A nanobody against a bacterial macro domain

The starting design was a nanobody of 119 residues, set against a macro domain-containing protein from Pseudomonadota. All three CDRs and part of the framework rested on a patch made mostly of loops, with a stretch of helix alongside. Every structure and binding outcome here came from prediction, and nothing was measured.

The target: MSTPEIIFVFGSNVNGFHAGGAARYALDHYGAIWGAGYGLQGNAYAIPTMDHEMQTLSVDAIADHVAEFISFARERQQMSFLVTAIGCGIAGHDPADIGPLFAGVPENVFLSGKLTAALR

The starting nanobody: QVKLQESGGGLVQPGESLTLSCAVSVRNFSELDLGWYRQAPGKQREMVASILDNGRLYYLDSVKGRFTVSRDNTKNTVKLQMNSLKPEDTAIYYCNAVLYRRGRISIYWGQGTQVTVSS

Numbering runs sequentially along each chain, not by an antibody scheme. The target's Trp34 met the binder's Asp33, Ser50, Leu52, Tyr58 and Val98, while the target's Phe17 met the binder's Tyr37, Val98, Ile107 and Trp109. The binder's Asp33 and Asp53 formed salt bridges with target Arg24. Each round made substitutions in the best nanobody so far, the incumbent, and was judged against it.

The first round was p.Leu52Gln/p.Asp53Glu, in CDR2, where the leucine lay against target Trp34 and the aspartate paired with target Arg24. The result was a large predicted loss, with no reliable placement on the target. A polar amide may suit the indole ring poorly, or the longer acid may have misplaced its charge; the two effects were not separated.

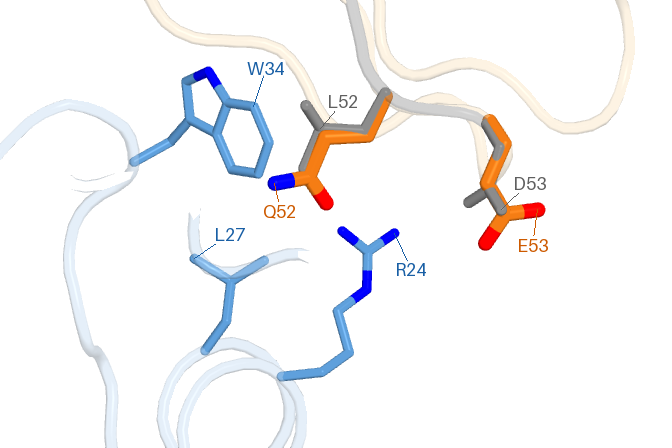
The p.Leu52Gln/p.Asp53Glu variant is overlaid on the earlier pose, with old side chains gray, new ones orange, and target Arg24, Leu27 and Trp34 blue. These views use one predicted model apiece and draw its polar contacts as dashes; the description keeps to bonds found in a majority of the models.

Round two, p.Arg102Asn, changed a CDR3 residue with no lasting target contact. It was predicted to be tolerated, and the incumbent stayed. The asparagine found no partner either, so this charge apparently mattered little.

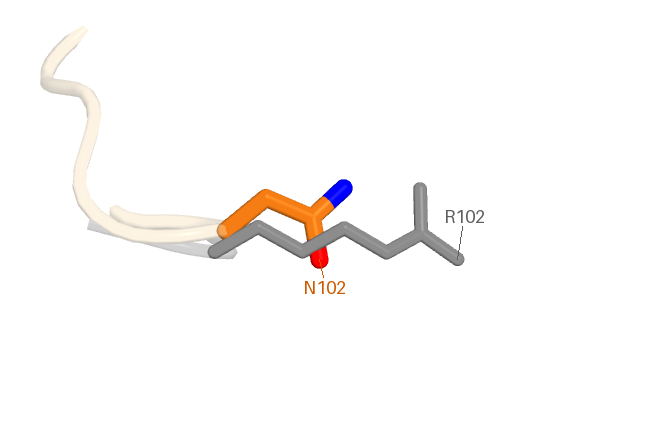
Here is p.Arg102Asn, with no target residue near enough to draw.

Round three combined p.Asn54Asp/p.Tyr100Trp. The CDR2 asparagine grazed target Asp28, and the CDR3 tyrosine covered target Ala19 and Gly20. The pair came out ahead in the prediction and became the incumbent. The tryptophan kept those contacts and reached target Ile90, which binder Ile105 released. Binder Arg56 now leaned on target Leu27, though close to the like charge of target Arg24. The new aspartate sat near another acid, target Asp28. Added packing may have outweighed these repulsions, but neither substitution can take the credit alone.

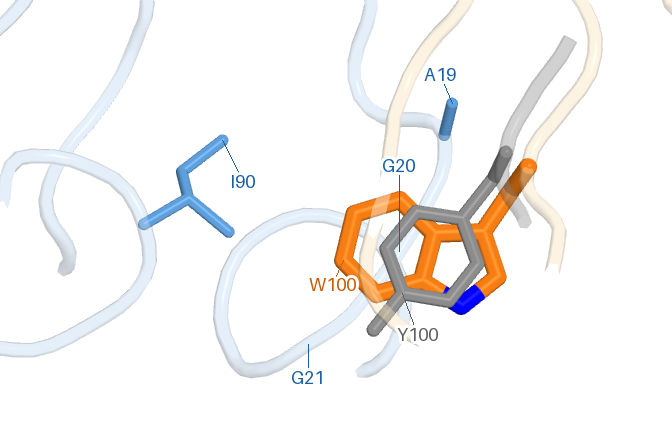
The p.Tyr100Trp substitution is shown beside target Ala19, Gly20, Gly21 and Ile90.

Round four was p.Arg56Tyr. This CDR2 arginine rested on target Leu27, hydrogen-bonded to its backbone and formed a salt bridge with target Asp28. The modelled interaction got much weaker, and no convincing complex emerged. Tyrosine probably could not replace a flexible, positive side chain that served both a backbone carbonyl and an acid.

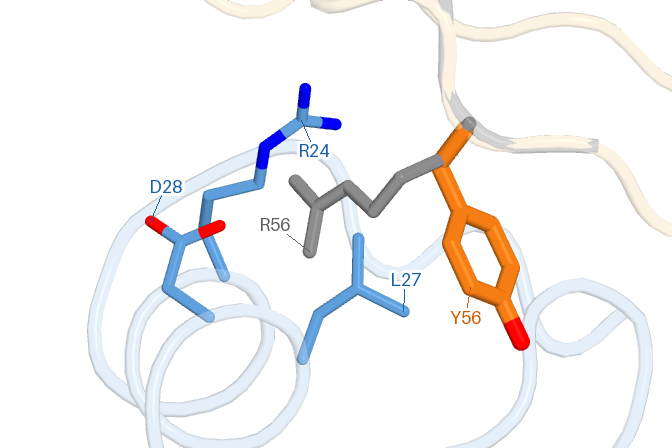
On the earlier pose, p.Arg56Tyr appears with target Arg24, Leu27 and Asp28.

In round five, p.Ser50Arg replaced the CDR2 serine that hydrogen-bonded to target Trp34. The variant was a far poorer predicted binder and could not be placed with confidence. Arginine was likely too bulky for the space beside that ring.

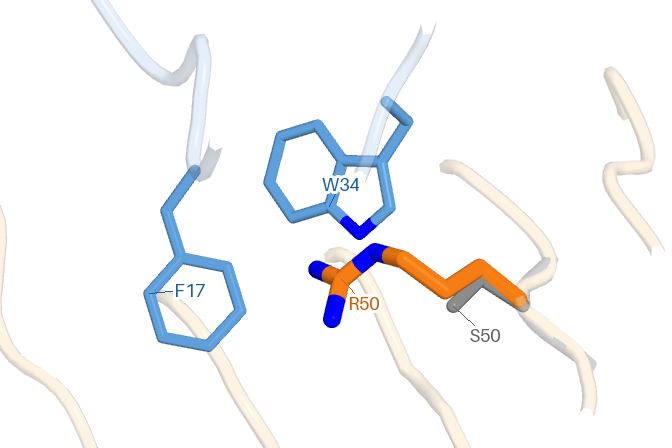
The earlier pose carries p.Ser50Arg near target Phe17 and Trp34.

Round six brought p.Tyr58Ile/p.Asn96Asp. The CDR2 tyrosine spanned target Ile33 and Trp34, while the CDR3 asparagine just brushed target Phe17. The pair fell far behind in the prediction. The isoleucine reached only Trp34, although the aspartate settled against Phe17 and binder Tyr37 gained a hydrogen bond to the backbone of target Asn15. Losing the broad ring, or putting a charge beside a nonpolar one, could each have been costly.

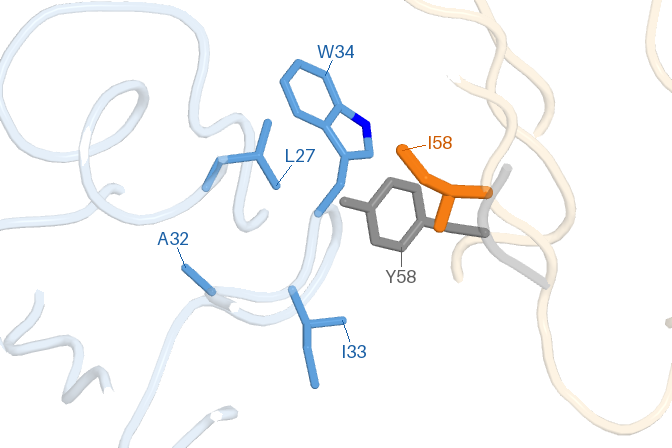
Target Leu27, Ala32, Ile33 and Trp34 are drawn around p.Tyr58Ile.

Round seven, p.Val98Phe/p.Ile107Asn, lay within CDR3. The valine touched target Phe17 and Trp34, and the isoleucine target Phe17 and Met54. This was predicted to be severely damaging. The phenylalanine added target Ala19 and Met54, and new contacts appeared elsewhere, but the asparagine only skimmed the surface and both salt bridges to target Arg24 vanished. The larger ring may have shifted the nanobody, gaining contacts at the expense of more useful ones.

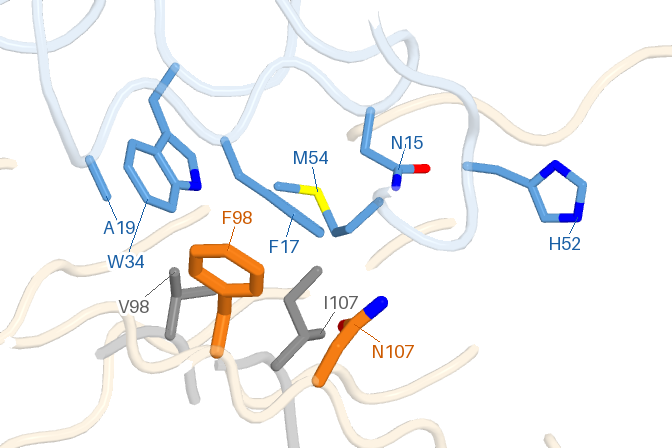
The pair p.Val98Phe/p.Ile107Asn is shown with target Asn15, Phe17, Ala19, Trp34, His52 and Met54.

Round eight was p.Asp33Phe/p.Ser50Lys/p.Leu52Lys/p.Val98Ile. All four original residues contacted target Trp34, and the CDR1 aspartate also paired with target Arg24. A heavy predicted loss followed, leaving no dependable pose. Two lysines crowded against an aromatic ring are a plausible cause, though no substitution was isolated.

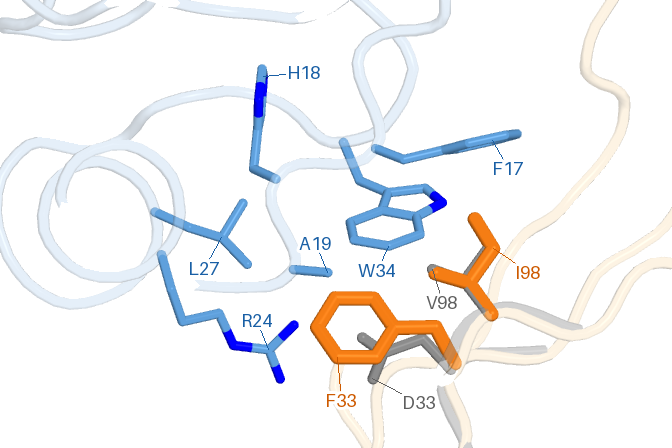
Overlaid on the earlier pose, p.Asp33Phe/p.Val98Ile appears with target Phe17, Ala19, Arg24 and Trp34.

Round nine tried p.Ile105Leu, at a CDR3 position lying against target Ala19 and Met54. The modelled interaction held steady, and the incumbent was kept. Leucine made the same contacts, suggesting that the exact branching was unimportant here.

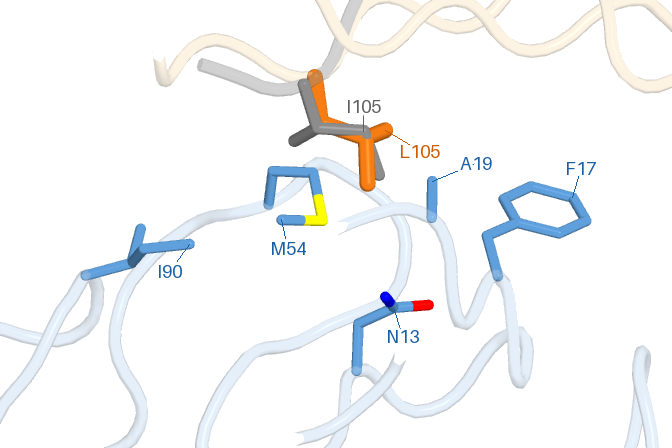
This view shows p.Ile105Leu among target Asn13, Phe17, Ala19, Met54 and Ile90.

Round ten spanned the three CDRs with p.Asp33Phe/p.Leu52Asp/p.Arg56Thr/p.Trp100Phe. On the target, the aspartate engaged Arg24 and Trp34, the leucine Trp34, the arginine Leu27 and Asp28, and the tryptophan Ala19, Gly20 and Ile90. The variant came out far behind in the prediction, with its placement uncertain. An acid against Trp34 and the loss of the arginine's polar bonds were both reasonable suspects.

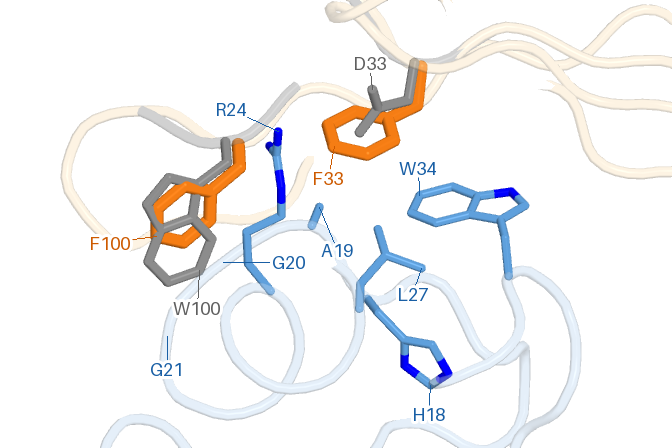
The substitutions p.Asp33Phe/p.Trp100Phe are drawn with target residues including Ala19, Gly20, Arg24 and Trp34.

Round eleven, p.Tyr58Leu, changed only the ring that covered target Ile33 and Trp34. It was predicted to be highly damaging, and no trustworthy complex was found. Hydrophobic character alone was apparently not enough at this position.

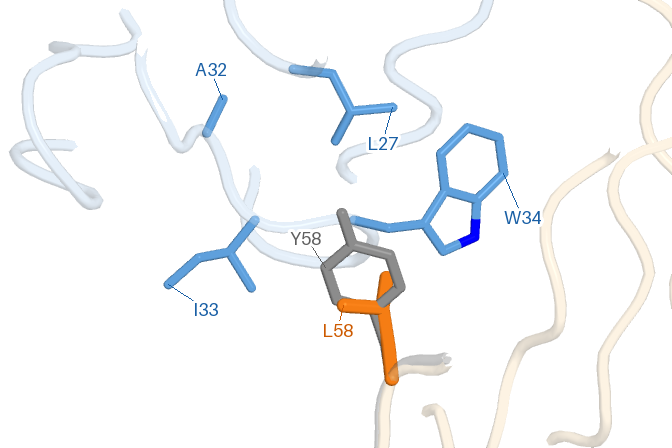
Here p.Tyr58Leu is laid onto the earlier pose beside target Leu27, Ala32, Ile33 and Trp34.

Round twelve made p.Tyr58Phe at the same contact with target Ile33 and Trp34. It came out level in the prediction, so the tyrosine stayed. Phenylalanine kept both partners and added target Leu27, which suggests that the flat ring mattered and the hydroxyl was dispensable.

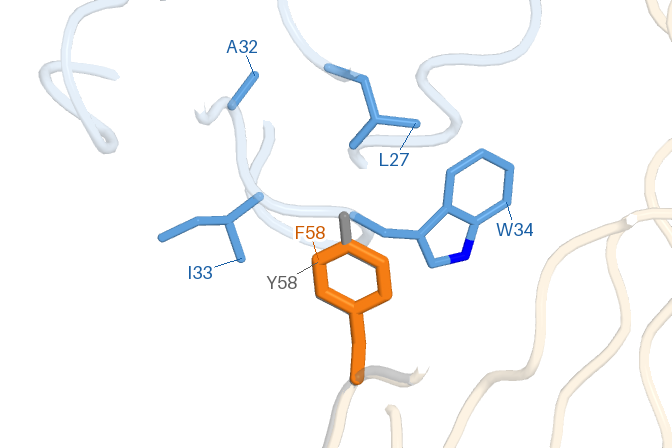
The close-up shows p.Tyr58Phe with target Leu27, Ala32, Ile33 and Trp34.

In round thirteen, p.Leu52Phe/p.Ile107Phe replaced the leucine on target Trp34 and the isoleucine on target Phe17 and Met54. The modelled interaction weakened sharply, and the nanobody had no well-defined position. One or both sites probably lacked room for a rigid ring.

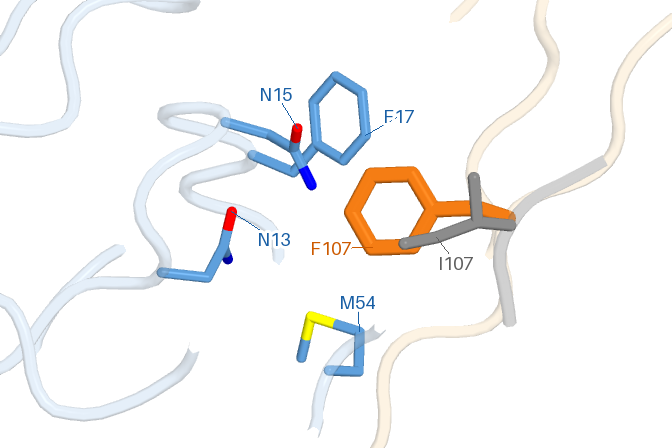
Set on the earlier pose, p.Ile107Phe is seen with target Asn13, Asn15, Phe17 and Met54.

Round fourteen, p.Tyr58Trp, enlarged the ring over target Ile33 and Trp34. This was a poorer predicted binder, though the drop was smaller than with leucine. Tryptophan touched target Leu27, Ile33 and Trp34, just as phenylalanine had, so the contacts did not explain the loss. A single ring may simply have fitted better.

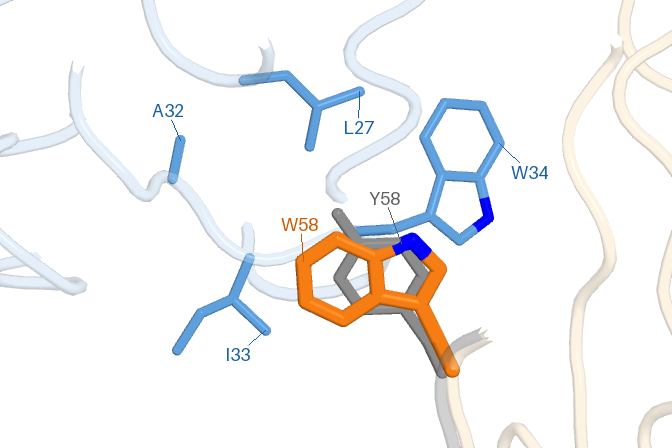
Target Leu27, Ala32, Ile33 and Trp34 accompany p.Tyr58Trp.

Round fifteen was p.Ser50Tyr/p.Tyr58Val/p.Trp100Tyr/p.Gly103Ile. The serine hydrogen-bonded to target Trp34, and the tyrosine covered that ring and target Ile33. In CDR3, the tryptophan lay on target Ala19, Gly20 and Ile90, the last of which the glycine grazed. The predicted loss was large, with no credible pose. Bulk at binder position 50 and a missing ring at 58 both echoed earlier losses, but the blame could not be divided.

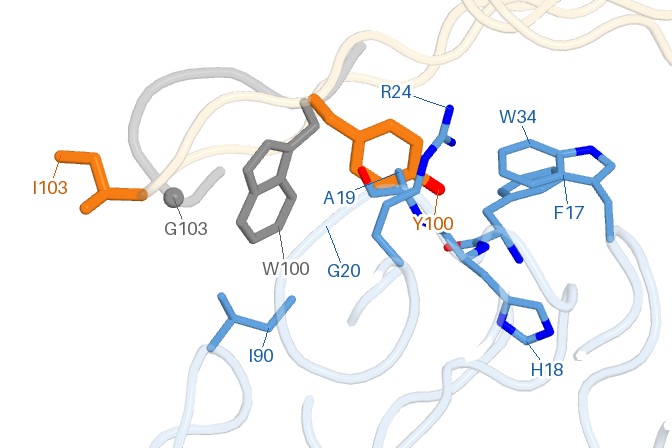
The earlier pose shows p.Trp100Tyr/p.Gly103Ile with target residues including Ala19, Gly20 and Ile90.

Round sixteen tested p.Asp33Phe alone, replacing the CDR1 acid that paired with target Arg24 and touched target Trp34. It was predicted to be advantageous and was carried forward. The phenylalanine lay against target Ala19 and Trp34. Binder Asp54 picked up a salt bridge to Arg24, while binder Ser50 lost its hydrogen bond to Trp34. A nonpolar ring likely suited this spot, with the CDR2 acids satisfying the arginine. The same substitution had been part of two large predicted losses, so a combination can conceal a useful member.

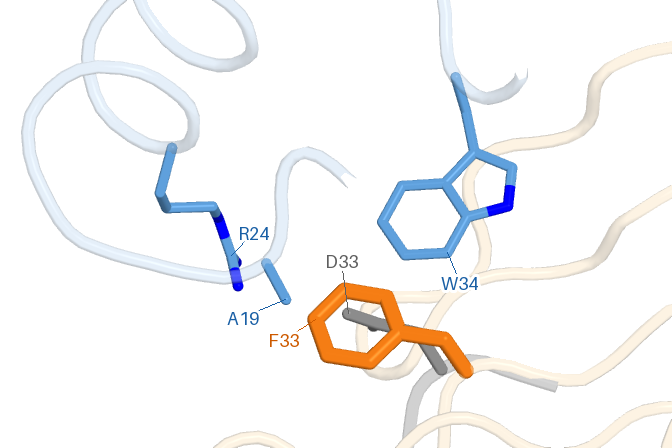
Here p.Asp33Phe is drawn with target Ala19, Arg24 and Trp34.

Round seventeen was p.Trp100Tyr/p.Arg102Asn. By now the tryptophan touched only target Ala19 and Gly20, and the arginine still had no regular partner. Predicted binding was essentially unchanged, and the incumbent stood. Tyrosine covered the same two residues and asparagine remained free, so either ring seemed adequate over these small side chains.

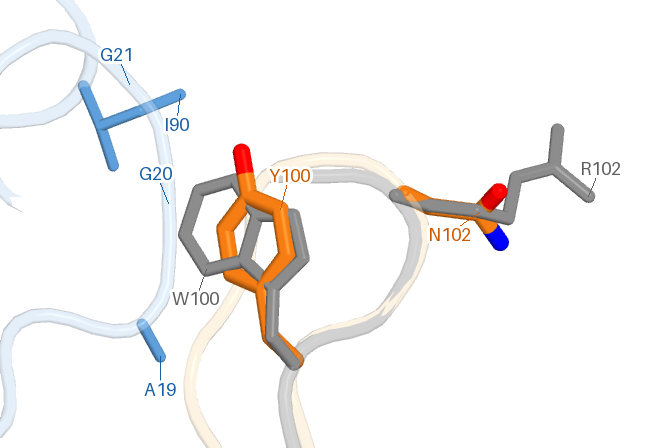
The pair p.Trp100Tyr/p.Arg102Asn appears with target Ala19, Gly20, Gly21 and Ile90.

Round eighteen was p.Leu52Ile/p.Leu99Arg/p.Trp100Tyr/p.Arg102Asn. Binder Leu52 rested on target Trp34 and binder Trp100 on target Ala19 and Gly20, while the other two, in CDR3, made no persistent contact. The modelled interaction got stronger, and all four were kept. Each position had the same partners as before, so the contacts offered no explanation. Since the last two substitutions had been neutral together, the gain probably involved the isoleucine, the new arginine or both.

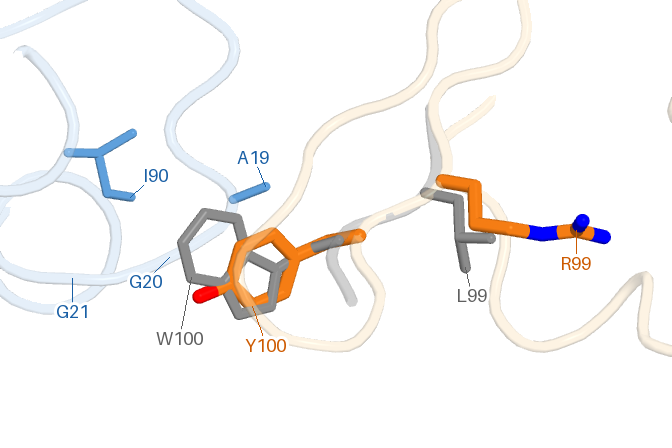
This view shows p.Leu99Arg/p.Trp100Tyr with target Ala19, Gly20, Gly21 and Ile90.

That design was the best overall, and a far better predicted binder than the start, with a confidently modelled interface. It carried p.Asp33Phe/p.Leu52Ile/p.Asn54Asp/p.Leu99Arg/p.Arg102Asn, position 100 having returned to tyrosine.

The final nanobody: QVKLQESGGGLVQPGESLTLSCAVSVRNFSELFLGWYRQAPGKQREMVASIIDDGRLYYLDSVKGRFTVSRDNTKNTVKLQMNSLKPEDTAIYYCNAVRYRNGRISIYWGQGTQVTVSS

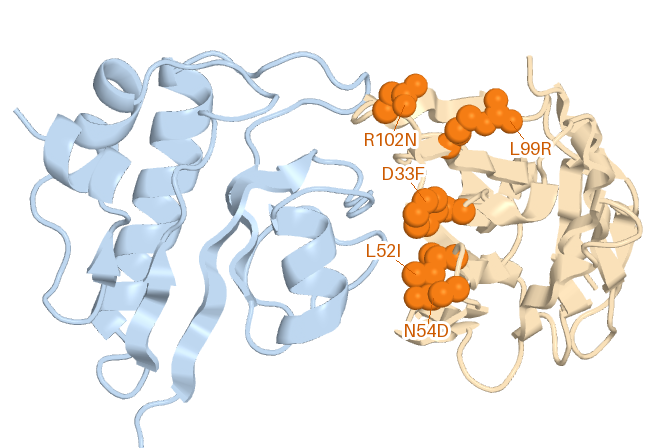
The whole final complex has the target in pale blue and the binder in pale orange, with side chains that differ from the start as orange spheres.

For this target, the predictions favored closely fitted nonpolar side chains around its Trp34 and Phe17. On the binder, that meant phenylalanine at 33, isoleucine or leucine at 52, and tyrosine or phenylalanine at 58, with Tyr37, Val98 and Ile107 retained. Along the target's helix they favored charged partners: binder Asp53 and Asp54 for target Arg24, and binder Arg56 for target Asp28 and the Leu27 backbone. Binder position 100 accepted tyrosine or tryptophan, and 105 isoleucine or leucine. They disfavored bulk at binder position 50, an aliphatic or oversized side chain at 58, and giving up Arg56. Polar or aromatic replacements at 52 and 107 also looked best avoided, although that evidence came only from combined substitutions.